# Mutating a minibinder against the thioesterase PaaI

Target, hydroxyphenylacetyl-CoA thioesterase PaaI: MRERIAADPFCRLLGIHLEALAPGYARLSMTVRPDMANFHGVGHGGAVFALADAAHAAASNSHGVPAVALHVGLHYVAPARPGERLVAEAWEEDRGRRTALYRLAVRRHPDGRLVAAGHGRVFREEPGGGSPPRLGPGAGPLGADAGPAGAARPGPSRDDGEAQR

Starting binder, 84 residues: SREEAEDEADDFASSAVDSAEEEVKEAAKEGDVDKVISRLMSKVQKKLRALKASGRYPGAQDEARDRVSEKMDELLKKYGLIDN

Predicted starting complex, target first:
């Protein structure tokens, strides 16, 4: 995972760096550049989101089981300005066989002010049982959609049991 | 009680991060701090699961996470592993 972040062209473009990785946890940083500011002089929400999403991806893929994002949501609570360093953390809150939930937070450094917070949910591609056989032309033969249910599906609100295959 | 759970979360966060300080200091010289942080955060995650499983204090997990994040940030800054 560490090498994947370092080699990711989008992370390089934004200056996103991995600071820490553990099972179910990731901490990444980025300095807000002037070219990331919107017309109000505040770091673009899209750049903040990209940092949080990278943390989410790193944490969710930290178990050796491929995971793809189903949902990522942030609430922006404070501005980040050019020159400020942001730190994003992703903390695993729950992990099942097929899905996992992560808490996301982006804070500015050095004062620790919360900039954005939210959650991400992933679909875990367990060997031998993760994806449906086919998703349609672009996604493989059938799909569990990365899957049909995939983007929206696995709400763990029900048993993810057999009845829902 | 609520206060006990908050104190426990604070005590855990302080103890876990402070106990890693010597390792972080040495990693700063050698440049392999990620392993030290990974071990620390694995321990922290186990404790947070136990705190959640207790069910007694909604929000205690968020408090513990915030305290660990704050202390980790201070420790990394202290040894020049992140900028001010």
């Amino acid at each position: 995972m560490r090498e994947r972040i370092a080699a990711d062209p989008f992370c390089r473009l934004l200056g996103i760096h991995l600071e820490a990785l553990a099972p179910g946890y990731a901490r990444l940083s980025m300095t807000v550049r002037p070219d990331m500011a919107n017309f109000h002089g505040v770091g673009h929400g899209g750049a903040v989101f990209a940092l949080a999403d990278a943390a989410h991806a790193a944490a969710s893929n930290s178990h050796g089981v491929p995971a793809v994002a189903l949902h990522v949501g942030l609430h922006y609570v404070a501005p980040a300005r050019p020159g400020e360093r942001l730190v994003a953390e992703a903390w695993e809150e729950d992990r099942g066989r097929r899905t996992a939930l992560y808490r996301l937070a982006v804070r500015r450094h050095p004062d620790g002010r919360l900039v954005a917070a939210g959650h991400g949910r992933v679909f875990r591609e367990e060997p031998g049982g993760g994806s449906p056989p086919r998703l349609g032309p672009g996604a493989g033969p059938l799909g569990a959609d990365a899957g049909p249910a995939g983007a929206a599906r696995p709400g763990p609100s029900r048993d993810d049991g057999e009845a829902q295959r | 009680s609520r206060e006990e759970a908050e104190d426990e979360a604070d005590d855990f966060a302080s103890s876990a991060v402070d106990s890693a300080e010597e390792e972080v200091k040495e990693a700063a010289k050698e440049g392999d701090v990620d392993k030290v942080i990974s071990r620390l955060m694995s321990k922290v995650q186990k404790k947070l699961r136990a705190l959640k499983a207790s069910g007694r204090y909604p929000g205690a997990q968020d408090e513990a996470r915030d305290r660990v994040s704050e202390k980790m940030d201070e420790l990394l800054k202290k040894y020049g592993l992140i900028d001010n």

The site lay mostly on the target's strands, where Ala20, Ala22, Tyr25 and Trp91 offered nonpolar surface among charged residues such as Arg27, Glu93, Arg103 and Arg107. The binder's second helix supplied most of the nonpolar contacts and its third helix most of the salt bridges.

All structures and outcomes here were computed rather than measured, and real binding may differ. Mutations always refer to the binder, and each candidate was compared with the reference, the best design up to that point.

## 1. Glu70Gln

With Glu70Gln, the prediction was that the binder may well bind more avidly. Neither side chain at this third-helix position made lasting contact with the target. Nearby, binder Ser69 gained hydrogen bonds to target Arg27 and binder Asp66 settled against target Arg107, although binder Asp73 lost its hydrogen bond to target His109. The benefit therefore seemed indirect. This candidate became the reference.

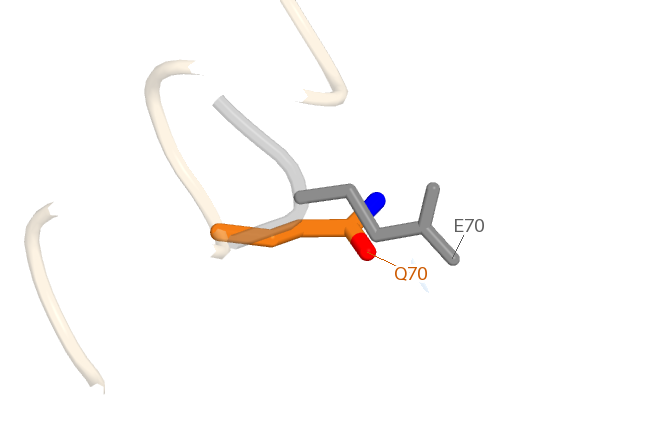
Glu70Gln, with the old side chain gray and the new one orange; target residues, blue in close-ups, are too distant to appear here. Dashes in these pictures mark polar contacts in a single prediction; the description keeps to bonds found in a majority of the models.

## 2. Met41Phe and Arg49Ala

Met41Phe with Arg49Ala probably impaired binding, according to the prediction. On the second helix, Met41 had rested against target Ala22, Tyr25 and Trp91; phenylalanine also reached Pro23 and Gly24. However, binder Gln45 lost its hydrogen bond to the target Gly24 backbone, perhaps through crowding. Binder Arg49, paired with target Glu92 at the start, had no lasting partner in the reference, and alanine found none. Either mutation could have been responsible.

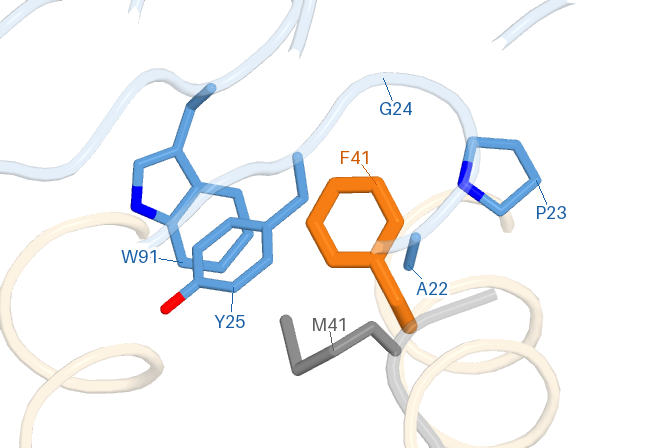
Met41Phe beside target Ala22, Pro23, Gly24, Tyr25 and Trp91.

## 3. Ile37Phe and Arg49Met

Under Ile37Phe and Arg49Met, interaction with the target was predicted to be disfavoured. Phenylalanine on the second helix touched target Ala20 just as isoleucine had, so its bulk brought no new partner. Met49 reached target Glu93, but could not complement its charge. Binder Asp62 also came close to Glu93, a potentially repulsive pairing. Neither mutation was kept.

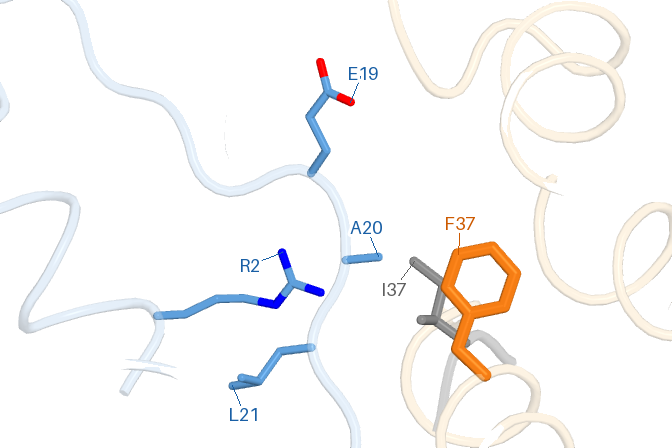
Ile37Phe near target Arg2, Glu19, Ala20 and Leu21.

## 4. Gln45Ile and Met72Lys

After Gln45Ile and Met72Lys, the binder was expected to bind far more loosely. In the reference, Gln45 hydrogen-bonded to the target Gly24 backbone, and Met72 on the third helix lay against target Tyr25. The candidate could not be placed reliably, leaving its contacts unknown. Isoleucine cannot make a side-chain hydrogen bond, and lysine brings charge to a nonpolar contact, so both were plausible causes.

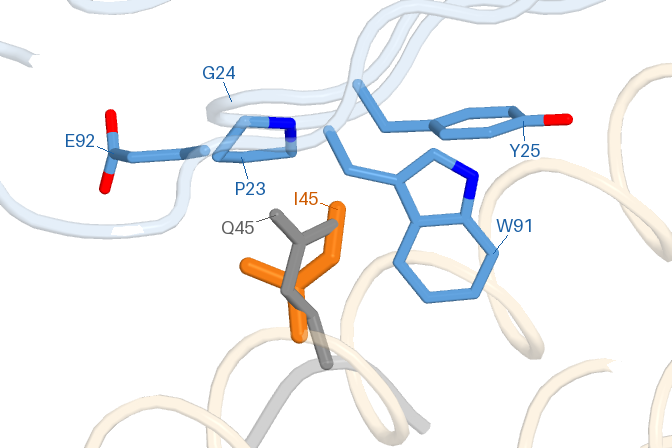
Gln45Ile with target Pro23, Gly24, Tyr25, Trp91 and Glu92.

## 5. Ser38Asn and Gln45Asn

Introducing Ser38Asn and Gln45Asn lowered the predicted affinity. Ser38 on the second helix had only grazed target Leu21, Ala22 and Pro23, whereas asparagine sat against Ala22. Asn45 lost the bond to target Gly24 and merely brushed Pro23, perhaps because its amide has a shorter reach. The binder shifted, and its Leu48 left target Trp91. The reference stood.

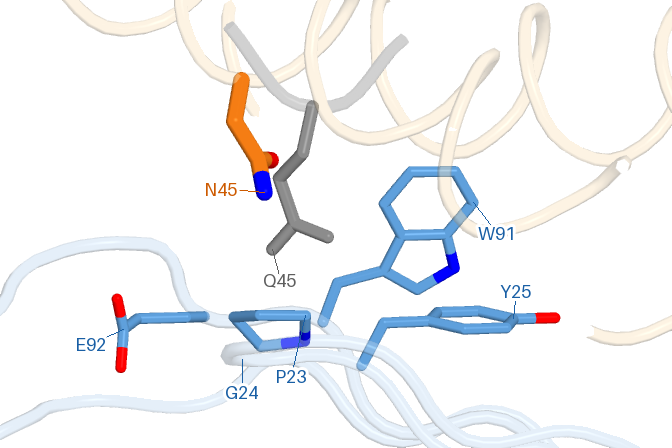
Gln45Asn with target Pro23, Gly24, Tyr25, Trp91 and Glu92.

## 6. Gln45Pro and Arg49Lys

Next to the reference, the candidate with Gln45Pro and Arg49Lys was predicted to bind worse. No trustworthy arrangement of the complex emerged. Lysine preserved the charge at position 49, while proline removed the amide that bonded to target Gly24 and tends to disrupt helices. Proline was thus the likelier culprit, though it was not tested alone.

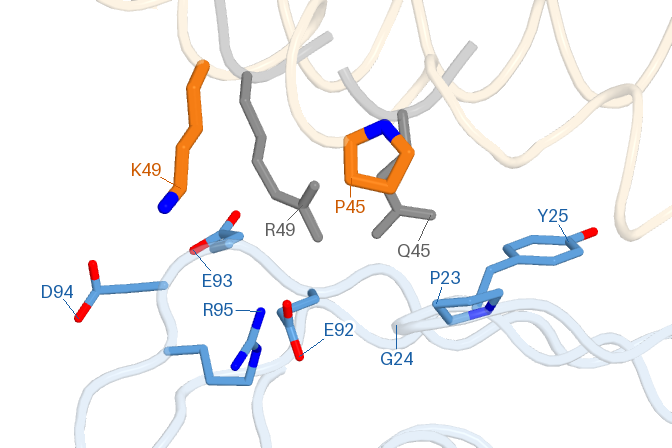
Gln45Pro and Arg49Lys with target Pro23 to Tyr25 and Glu92 to Arg95.

## 7. Gln45Lys

With Gln45Lys, modelling suggested that the binder may well bind less avidly. Lysine hydrogen-bonded to the backbone of target Pro23 instead of Gly24, and the binder moved. Its Asp34 gained contact with target Leu21, but its Met41, Leu48 and Asp66 lost packing against target Ala22, Trp91 and Arg107, respectively. This single mutation suggested that glutamine helped seat the helix in a way that a substitute hydrogen bond did not.

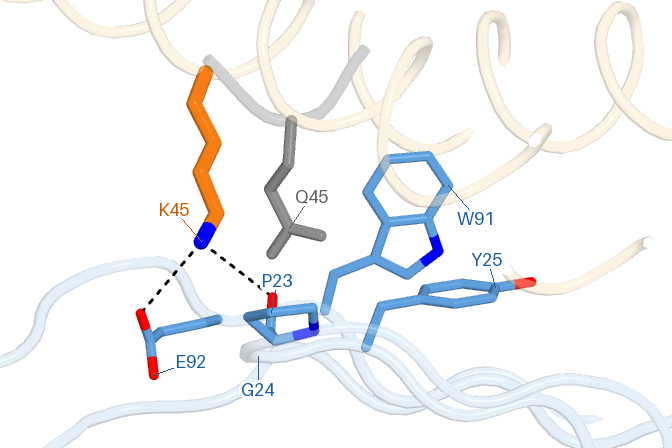
Gln45Lys with target Pro23, Gly24, Tyr25, Trp91 and Glu92.

## 8. Arg49Asp

Arg49Asp probably impaired binding, as modelled. Neither residue held a lasting target contact, yet binder Gln45 lost its bond to target Gly24, and binder Leu48 and Asp66 lost packing against target Trp91 and Arg107. An acid near target Glu92 might have been unfavourable, but no direct contact established this.

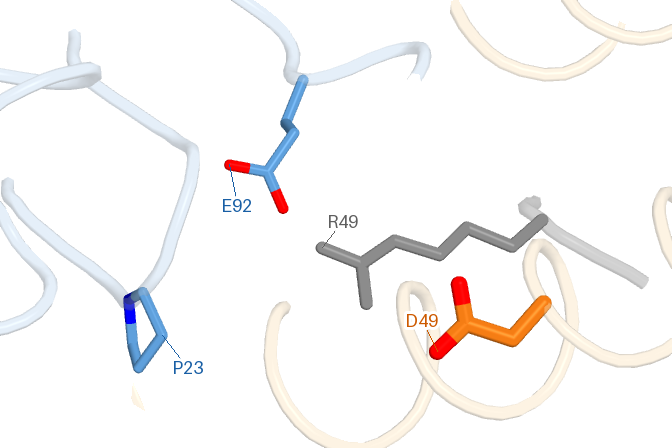
Arg49Asp near target Pro23 and Glu92.

## 9. Lys52Glu and Arg65Trp

Under Lys52Glu and Arg65Trp, the computed interaction was strongly disfavoured. Lys52 on the second helix and Arg65 on the third had both formed salt bridges with target Glu93, and Arg65 also lay against target Trp91 and Arg103. The candidate's placement was too uncertain to interpret. Removing both positive partners of Glu93 while adding an acid was a plausible explanation.

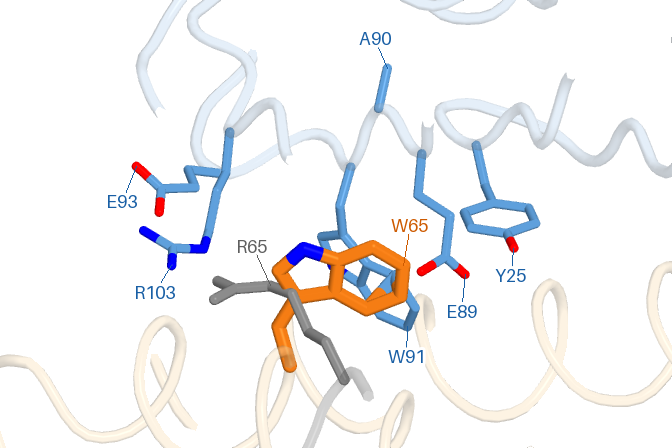
Arg65Trp among target Tyr25, Glu89, Trp91, Glu93 and Arg103.

## 10. Ser38Ala

After Ser38Ala, the binder was expected to bind much as before. Alanine rested on target Ala22, replacing serine's glancing contacts along Leu21 to Pro23. The hydroxyl appeared dispensable, but the mutation offered no clear gain and was not carried forward.

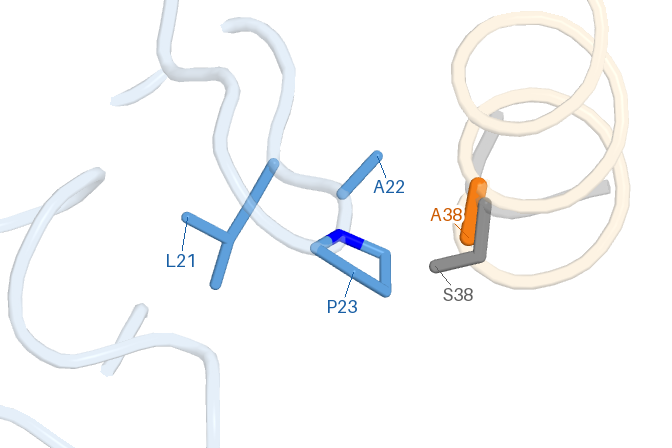
Ser38Ala beside target Leu21, Ala22 and Pro23.

## 11. Ile37Val and Asp73Gln

Introducing Ile37Val and Asp73Gln raised the predicted affinity. The smaller valine kept contact with target Ala20 and added Tyr25, while binder Asp34 gained packing and a backbone hydrogen bond at target Leu21, suggesting a closer fit. On the third helix, Gln73 lay against target Arg27, giving up aspartate's salt bridge. The two contributions could not be separated, and both mutations entered the reference.

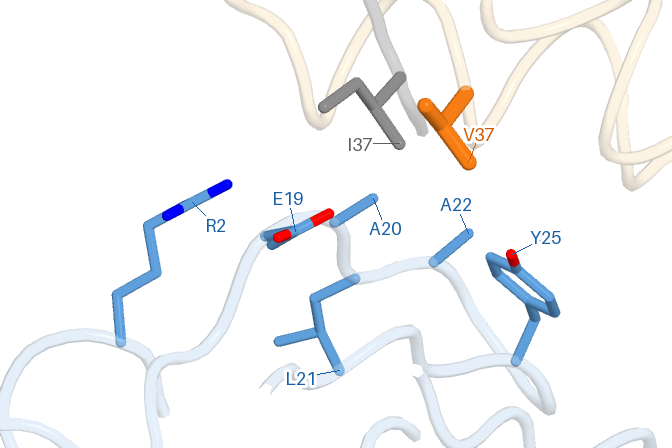
Ile37Val with target Arg2, Glu19 to Ala22, and Tyr25.

## 12. Val37Phe and Arg65Lys

Next to the reference, the candidate with Val37Phe and Arg65Lys was predicted to bind far worse. It had no dependable binding geometry. Phenylalanine may have been too large for valine's place against target Ala20 and Tyr25. Lysine kept a positive charge for target Glu93 but lacked arginine's flat guanidinium group, which may have suited Trp91. Neither explanation was isolated.

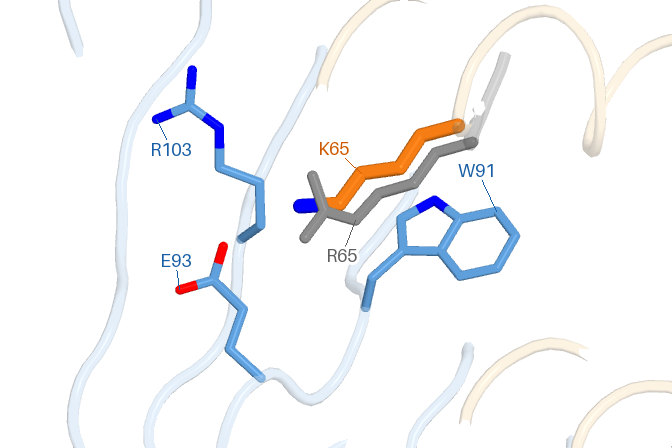
Arg65Lys, laid onto the earlier design's pose, with target Trp91, Glu93 and Arg103.

## 13. Pro58Asp and Ala64Val

With Pro58Asp and Ala64Val, the prediction was that the binder may well bind more avidly. Neither third-helix position contacted the target consistently, before or after. Elsewhere, binder Gln73 gained hydrogen bonds to target Arg27 and His109, and binder Val44 met target Trp91 as binder Leu48 left it. A change in how the helices sat together might have been responsible. Both mutations joined the reference.

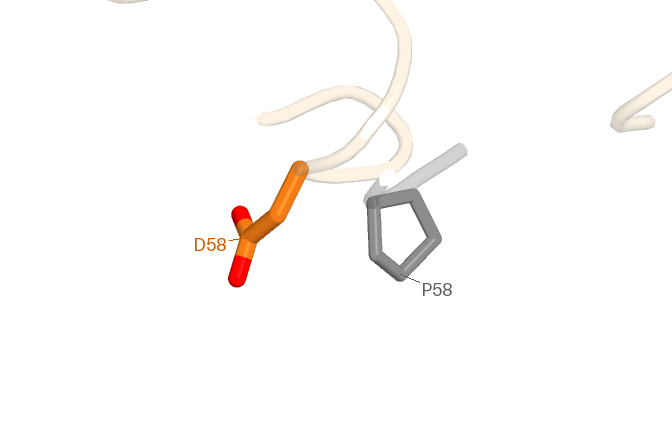
Pro58Asp, with no target residue near enough to be drawn.

## 14. Ser19Ala

Ser19Ala probably made no difference to predicted binding. This first-helix position lay away from the interface, and neither serine nor alanine engaged the target. Serine was retained.

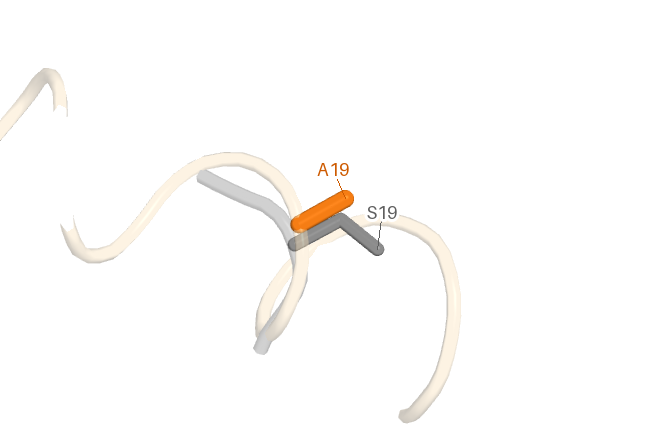
Ser19Ala, with no target residue near enough to be drawn.

## 15. Gln61Phe and Asp83Pro

Under Gln61Phe and Asp83Pro, interaction was predicted to be strongly disfavoured. Gln61 on the third helix had no lasting target partner, and Asp83 in the terminal loop only skimmed target Arg85 and His109. The candidate could not be positioned with confidence, and those sparse contacts did not explain so large a loss.

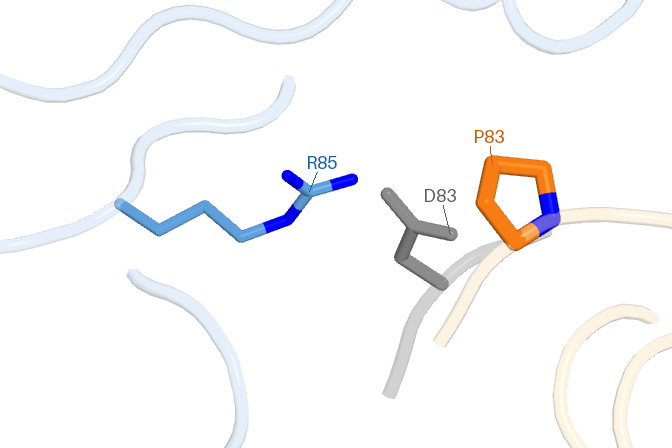
Asp83Pro near target Arg85.

## The final design

The best design overall was candidate 13: SREEAEDEADDFASSAVDSAEEEVKEAAKEGDVDKVVSRLMSKVQKKLRALKASGRYDGAQDEVRDRVSQKMQELLKKYGLIDN

It carried Ile37Val, Pro58Asp, Ala64Val, Glu70Gln and Asp73Gln. Its predicted binding was far better than that of the starting binder, and its interface was modelled with confidence.

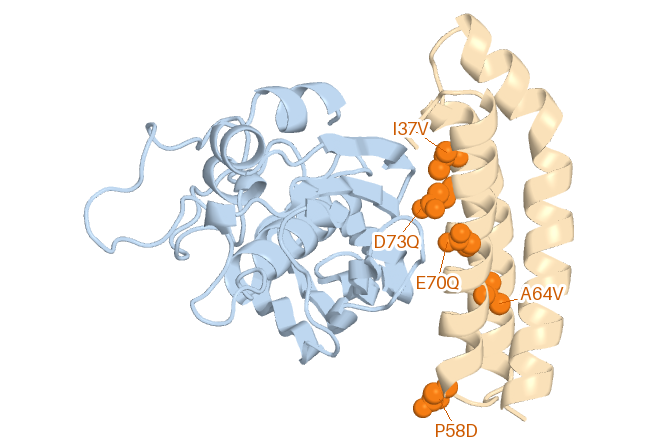
The final complex, with the target pale blue, the binder pale orange and side chains that differ from the start as orange spheres.

## What this target wants from a binder

The predictions favoured a nonpolar centre, with binder Val37, Met41, Val44, Val68 and Met72 covering target Ala20, Ala22, Tyr25 and Trp91. Aliphatic side chains seemed to suit it: every candidate with phenylalanine at binder position 37 or 41 fared worse, though each carried a second mutation.

Around that centre, they favoured complementary polar groups. Binder Asp34, Asp62 and Asp66 paired with target Arg2, Arg103 and Arg107, respectively, and binder Arg65 engaged both target Trp91 and Glu93. Binder Ser69 hydrogen-bonded to target Glu89, and binder Gln73 to target Arg27 and His109.

The predictions also favoured keeping binder Gln45, since every candidate replacing it lost ground, even though its bond to target Gly24 was not among the final contacts. They argued against aspartate at binder position 49 and, on the evidence of paired mutations only, against replacing Lys52, Arg65 or Met72. Binder positions 19 and 38 tolerated alanine, but other positions with little or no target contact accompanied both gains and large losses, so they could not be assumed neutral.